Target, a LuxR C-terminal-related transcriptional regulator from Mycolicibacterium: MTTTRNATSDGCSCGFRQGQHLTSTATARPHLTERQREVILAWLQYGTKERVAEELFVTASTVKTHLQRVRQSYTDAGRPASSKFALFIRAVQDGLIDIRDDEMLRRFFANHDDR

Starting antibody Fv: VH: DVQLQESGPSLVKPSQTLSLTCSVTGDSITSDYWSWIRKFPGNRLEYMGFVNDDGRTYYNPSLKSRISITRDTSKNQYYLDLNSVTTEDTATYYCANLGNSYWGQGTLVTVSA VL: DIVLTQSPATLSVTPGNSVSLSCRASQSVSIFFHWYQQKSHESPRLLIKYISQRVSGIPSRFSGSGSGTDFTLSINSVETEDFGMYFCQQSSRGLLTFGGGTKLEIK

Structure prediction before any mutation:
């Protein structure tokens, strides 16, 4: 059992805050590199690793590695992003996407068949 | 902290090859893509090309026949070679990591007889 | 290729006034559209990334906007340290291009 971080005694705010950790994770940001932010934005816009690879001029294997690291970073922050939809929500929460910017949103929908 | 520094000759004769080195400290050049950019006397910037995370290169089509970008991961350096230069290649040359906005100081290279 | 045309080439402004710098693309650009500042004897500095996202440490008087082919960098209440060159930049499929630049100078 490794849930007790810092080996602090009971009654510490750390242990009690586990339930509140879930409510506070909406404001926590993972530690993402700028390359990972680029990969997120391209992934959400183009929908396939091959299209992302083409856009960023990297291999699809490199894209896969970046996406795996991005998902792990979100999991480590207590804010899982295991699906594209979940990742989109996280990107909005973290300010990578401004949902009030209709032109930006149209870029994300233009590459997906929405009919 | 990540730092980039250009080095190489400040004067090159027409028809020769311009060769520059970018030395990178504070990060590995295999972690991102790394660029060469130049600024002409009229303050115009031109993107020249990059070497990618995995060592692949991209070159501006206008330079494709003359440009080569290479790297040496053991020295954590990457290089610019521009062949067959003319006086129109006179510029300040920068190495840069654009995604994180790390730029070298720039080096003025003059091409003249 | 996507050509970025910046206007005006030179913009004279009295400190304290607000300005807008224009960048027009020859065709639609991706969200990988950014603004750089270059002061005399300095390397370029990233100001705004992804059209509108201010880089950490950049004063709030800088903002970016735009859609389609028309993009704007706005500087509210210009300060003396803001004078210098401003460049727009876009990328698509590894093809990166810069605009021709706007020189912001004291009136």

The site combined an acidic helical face (E34, E38, E54, E55), the basic R35, and a loop carrying F57, V58 and T59. The heavy chain (HC) met R35 and the loop, while the light chain (LC) covered the glutamates and nearby L41, A42 and L56. Numbering is sequential along each chain, and residues without HC or LC belong to the target. All structures and binding changes here were computed, not observed.

## Round 1

HC F50→Y was predicted to lower affinity sharply. The original CDR-H2 ring lay against F57, and the variant could not be placed reliably. The added hydroxyl may have been crowded or buried without a partner.

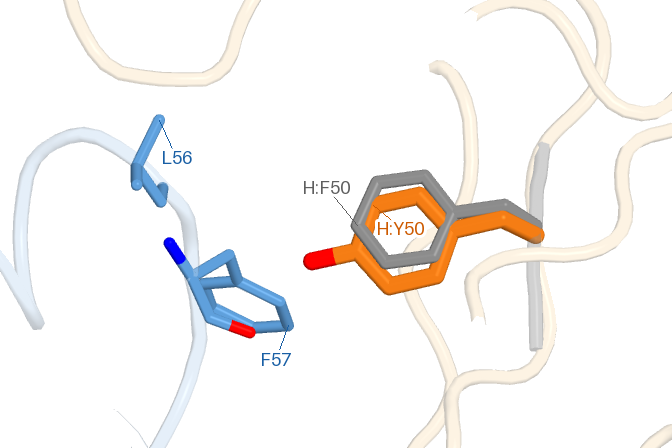
HC F50→Y overlaid on the earlier pose near L56 and F57, with the old side chain gray, the new one orange and target residues blue. Only one of the repeated predictions is pictured each time, with dashes for its possible hydrogen bonds; a bond that most other predictions lack is treated as absent in the text.

## Round 2

LC Y50→R with LC G94→N probably impaired binding severely. The CDR-L2 tyrosine had hydrogen-bonded to E34 and rested on E38 and L41, while the CDR-L3 glycine only grazed E55 and F57. No dependable pose emerged. Arginine suited the local charge, but lost ring packing or crowding at the glycine could have outweighed that.

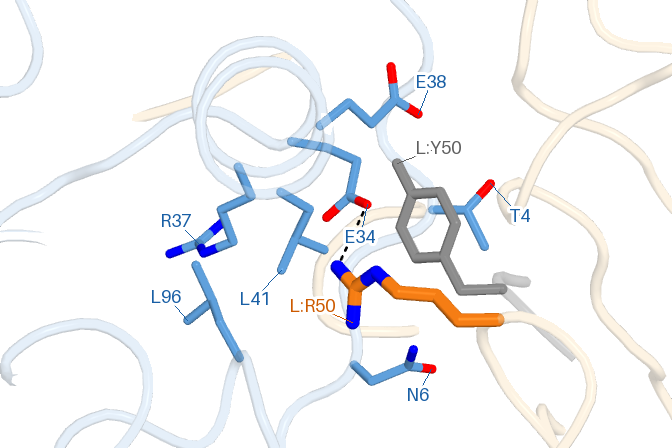
LC Y50→R with E34, R37, E38, L41 and L96.

## Round 3

There was reason to expect stronger binding from LC R93→K with LC L96→I, and the pair became the current lead. Lysine preserved arginine's packing and salt bridge with E54 and the backbone hydrogen bond to E55. Neither residue at LC 96 steadily touched the target. LC F32 gained contact with L41, and LC Y50 with target L96, suggesting a subtle resettling attributable to neither replacement alone.

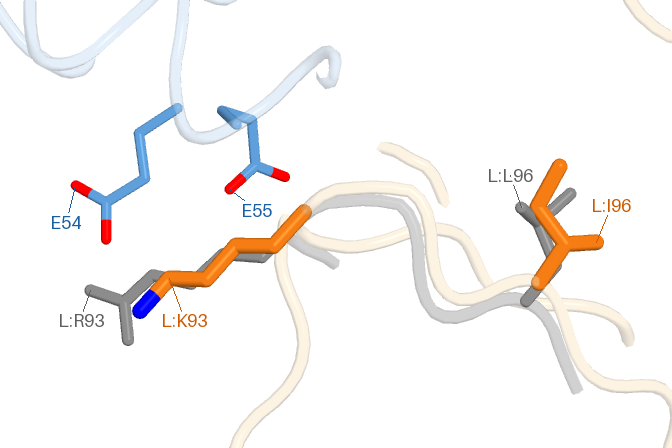
LC R93→K and LC L96→I with E54 and E55.

## Round 4

Against the current lead, HC D32→Y with HC D54→F ranked far lower for predicted binding. HC D32 had formed a salt bridge with R35, though close to the like-charged E38. HC D54 had hydrogen-bonded to T62 and the T59 backbone. The variant's pose was uncertain, but bulky aromatics were probably poor substitutes for these carboxylates.

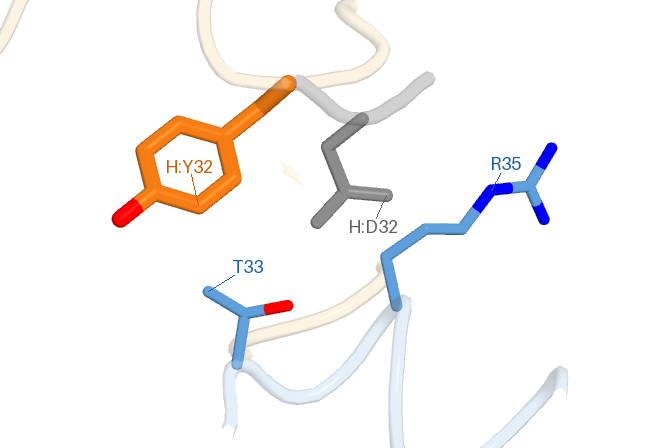
HC D32→Y overlaid on the earlier pose near T33 and R35.

## Round 5

With HC D54→N and HC R56→K, computed affinity fell steeply. The aspartate had bonded to T59 and T62, and the arginine had lain against F57. No trustworthy pose remained. Although both replacements were conservative, asparagine gave up a charged hydrogen-bond acceptor and lysine a flat guanidinium group, and either loss might have mattered.

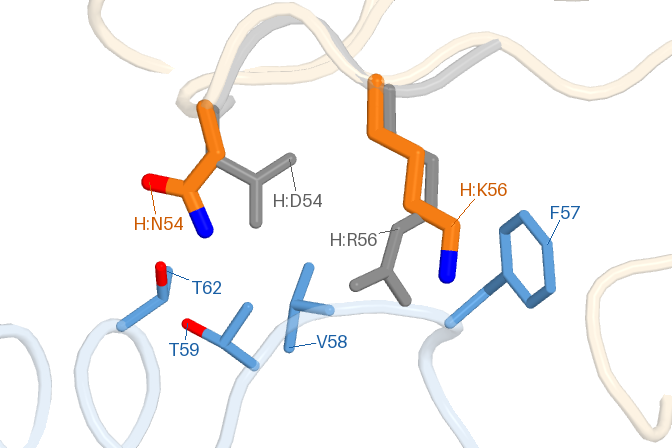
HC D54→N and HC R56→K overlaid on the earlier pose near F57, V58, T59 and T62.

## Round 6

HC Y33→T with LC S30→T probably weakened binding. The CDR-H1 tyrosine had packed against R35, which threonine scarcely reached. LC T30 kept serine's hydrogen bond to E55, while LC F32 lost contact with L41. Removing the ring beside R35 seemed the likelier cause, though it was not isolated.

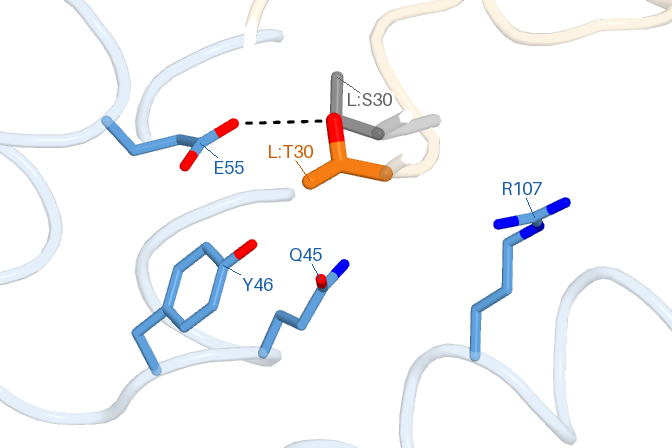
LC S30→T with Q45, Y46, E55 and R107.

## Round 7

HC Y58→A was expected to strengthen binding and was carried into the current lead. Alanine still touched F57, so this CDR-H2 contact needed no ring. The packing gained in round 3 by LC F32 and LC Y50 disappeared. The contacts did not explain the improvement, although relief of crowding was possible.

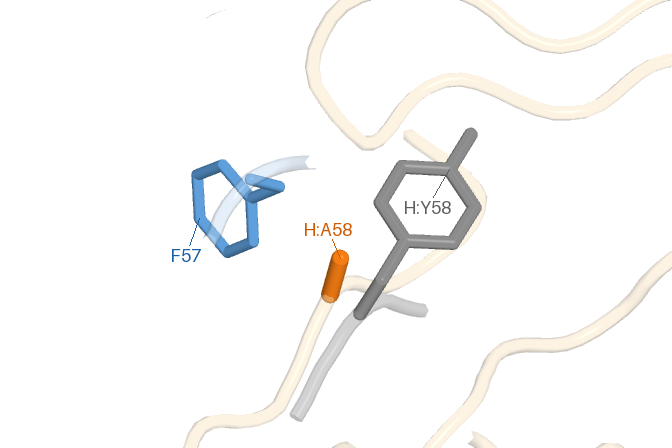
HC Y58→A beside F57.

## Round 8

The HC D54→E variant ranked about level with the current lead for predicted binding and was not kept. Glutamate retained the packing and hydrogen bonds with T59 and T62 and also touched V58. The position apparently tolerated a longer carboxylate without profiting from it.

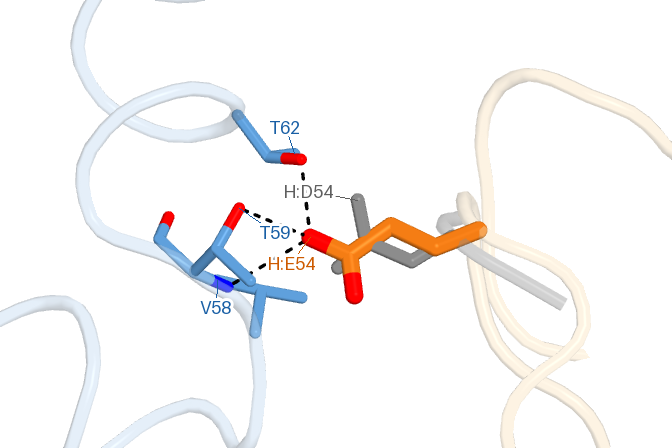
HC D54→E with V58, T59 and T62.

## Round 9

Once the binder carried HC G99→A and LC K93→G, its modelled affinity dropped. In CDR-H3, glycine had only brushed E34 and E38, whereas alanine packed against R35. LC G93 kept a backbone hydrogen bond to E55 but lost the packing and salt bridge with E54.

HC D53 also exchanged its contacts with R35, T62 and H66 for hydrogen bonds to T59, and HC Y33 reached F57. The lost salt bridges plausibly outweighed these gains.

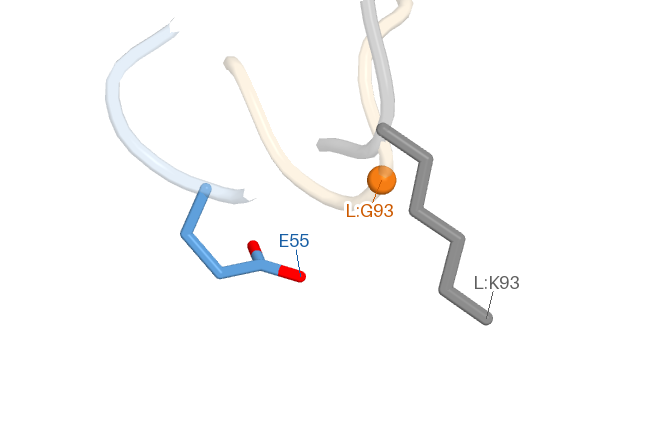
LC K93→G near E55, with the old binder laid onto the new pose.

## Round 10

HC N52→L with LC K49→G probably did great harm to binding. The asparagine had hydrogen-bonded to the F57 backbone, and the framework lysine had formed a salt bridge with E34. Neither new side chain could supply those interactions, and the complex could not be modelled with confidence.

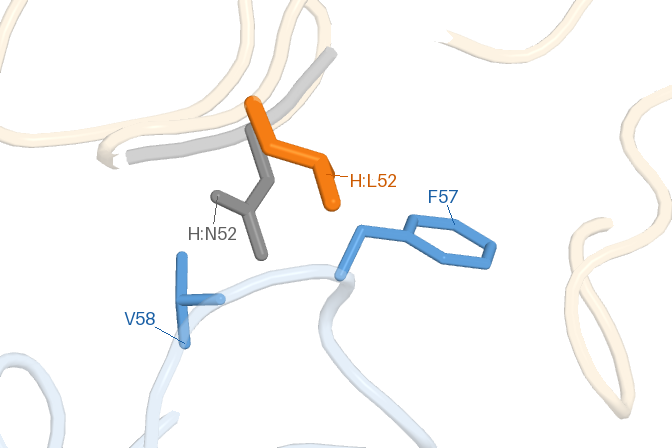
HC N52→L with F57 and V58.

## Round 11

There was reason to expect much weaker binding from LC S30→Q with LC S92→N. Both serines had hydrogen-bonded to E55. Instead, glutamine bonded to Q45 and packed against Y46, and asparagine bonded to Y46. The pose shifted, breaking the links from HC N52 to F57, HC D53 to R35 and HC D54 to the T59 backbone. The longer amides seemed to find new partners at the expense of the HC's grip.

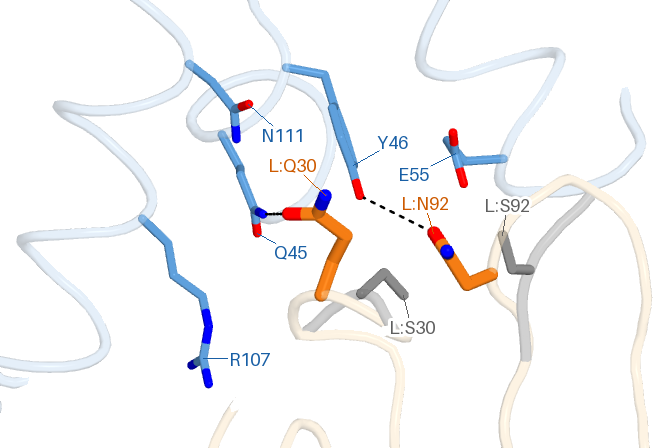
LC S30→Q and LC S92→N with Q45, Y46, E55, R107 and N111.

## Round 12

Compared with the current lead, HC Y33→F ranked about equally for computed binding and was not adopted. Phenylalanine packed against R35 as tyrosine had, and HC R56 gained a hydrogen bond to the V58 backbone. The hydroxyl appeared dispensable, consistent with the ring providing the useful contact.

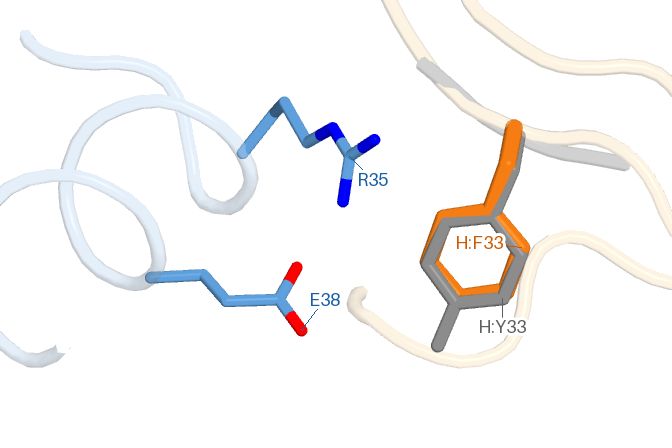
HC Y33→F with R35 and E38.

## Round 13

With HC D32→Q and LC G94→Q, predicted affinity fell heavily, and no reliable pose was found. Neutralizing HC D32 would have eased repulsion from E38 but sacrificed the R35 salt bridge. Glutamine at LC 94 added bulk where glycine had just skimmed E55 and F57. Either could have been responsible.

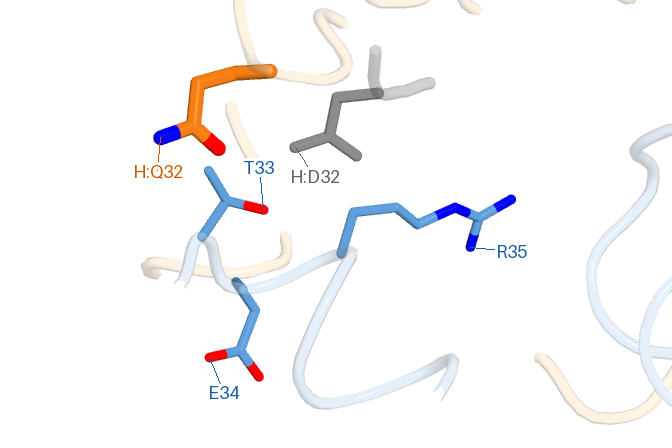
HC D32→Q with T33, E34 and R35.

## Round 14

HC R56→S with LC S92→Y probably impaired binding badly. Serine was likely too short to reproduce arginine's packing against F57, and tyrosine too large to replace serine's close hydrogen bond to E55. With the pose unresolved, both explanations stayed tentative.

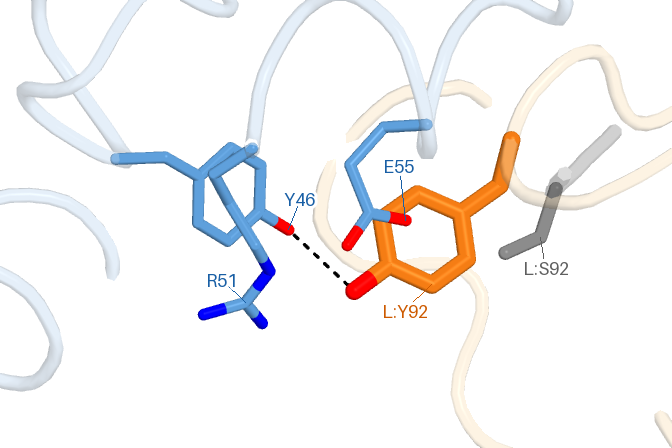
LC S92→Y with Y46, R51 and E55.

## Round 15

HC D53→E with HC G99→I was expected to make binding stronger, and the variant became the current lead. Glutamate kept aspartate's salt bridge with R35, packing against V58 and T62, and hydrogen bond to H66. Isoleucine packed against E34, which glycine had hardly reached, and HC R56 gained a hydrogen bond to the F57 backbone. Fuller packing with the polar network intact may have helped, but neither replacement was tested alone.

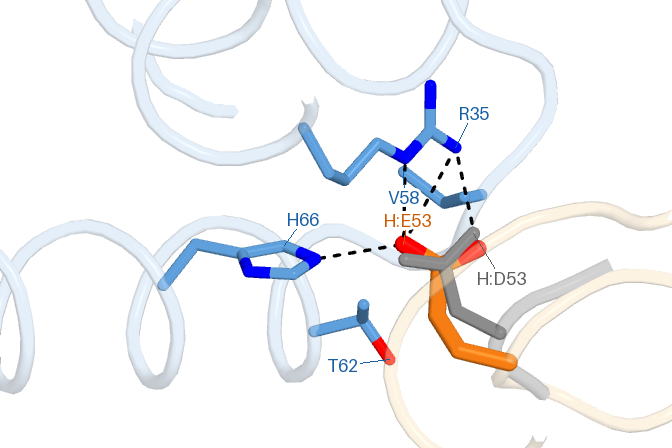
HC D53→E with R35, V58, T62 and H66.

## Round 16

Set against the current lead, LC G94→F ranked far lower for predicted binding. The ring packed against F57, which glycine had only grazed, but the pose moved. HC R56 lost its packing and hydrogen bond with F57, and HC D54 its packing against T59. The ring seemed to compete with CDR-H2 for the loop. Loss of glycine's backbone flexibility may also have contributed, here and in rounds 2 and 13.

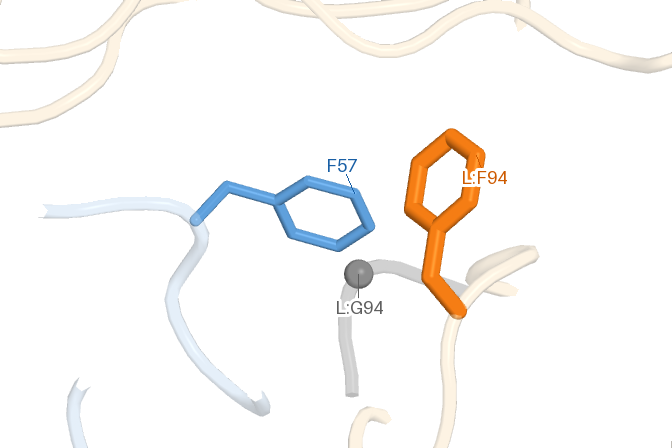
LC G94→F beside F57, with the old binder laid onto the new pose.

## The final design

The best design came from round 15 and carried HC D53→E, HC Y58→A, HC G99→I, LC R93→K and LC L96→I. Its interface was modelled confidently, and its predicted binding far exceeded that of the start.

Final sequence: VH: DVQLQESGPSLVKPSQTLSLTCSVTGDSITSDYWSWIRKFPGNRLEYMGFVNEDGRTAYNPSLKSRISITRDTSKNQYYLDLNSVTTEDTATYYCANLINSYWGQGTLVTVSA VL: DIVLTQSPATLSVTPGNSVSLSCRASQSVSIFFHWYQQKSHESPRLLIKYISQRVSGIPSRFSGSGSGTDFTLSINSVETEDFGMYFCQQSSKGLITFGGGTKLEIK

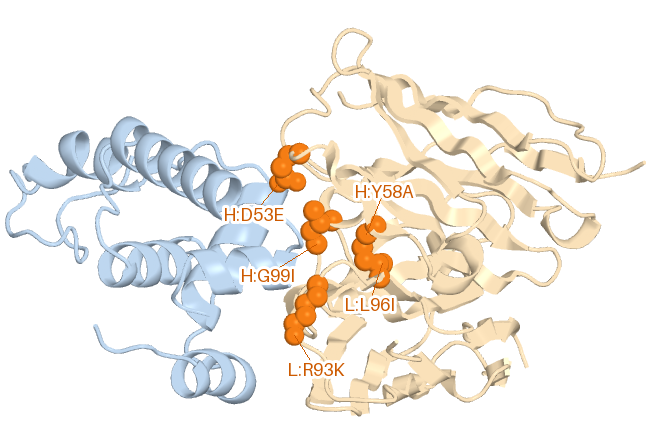
The final complex, with the target pale blue, the binder pale orange and side chains differing from the start as orange spheres.

## What the target wanted

Around R35, the predictions favored carboxylates at HC 32 and 53 and an aromatic ring at HC 33. Along the F57 loop, they favored phenylalanine at HC 50, asparagine at HC 52, either acid at HC 54, arginine at HC 56 and a small alanine at HC 58.

On the acidic face, the favored arrangement set lysines at LC 49 and 93 against E34 and E54, serines at LC 30 and 92 against E55, and isoleucine at HC 99 against E34. LC F32 and LC Y50 supplied aromatic packing around E38. Many of these preferences rested on paired replacements or retained contacts, so they were less certain individually.

The predictions argued against a hydroxyl on HC F50, replacing LC G94, enlarging both serines beside E55, and giving up salt bridges. New contacts were a poor trade when they displaced CDR-H2 from the target loop.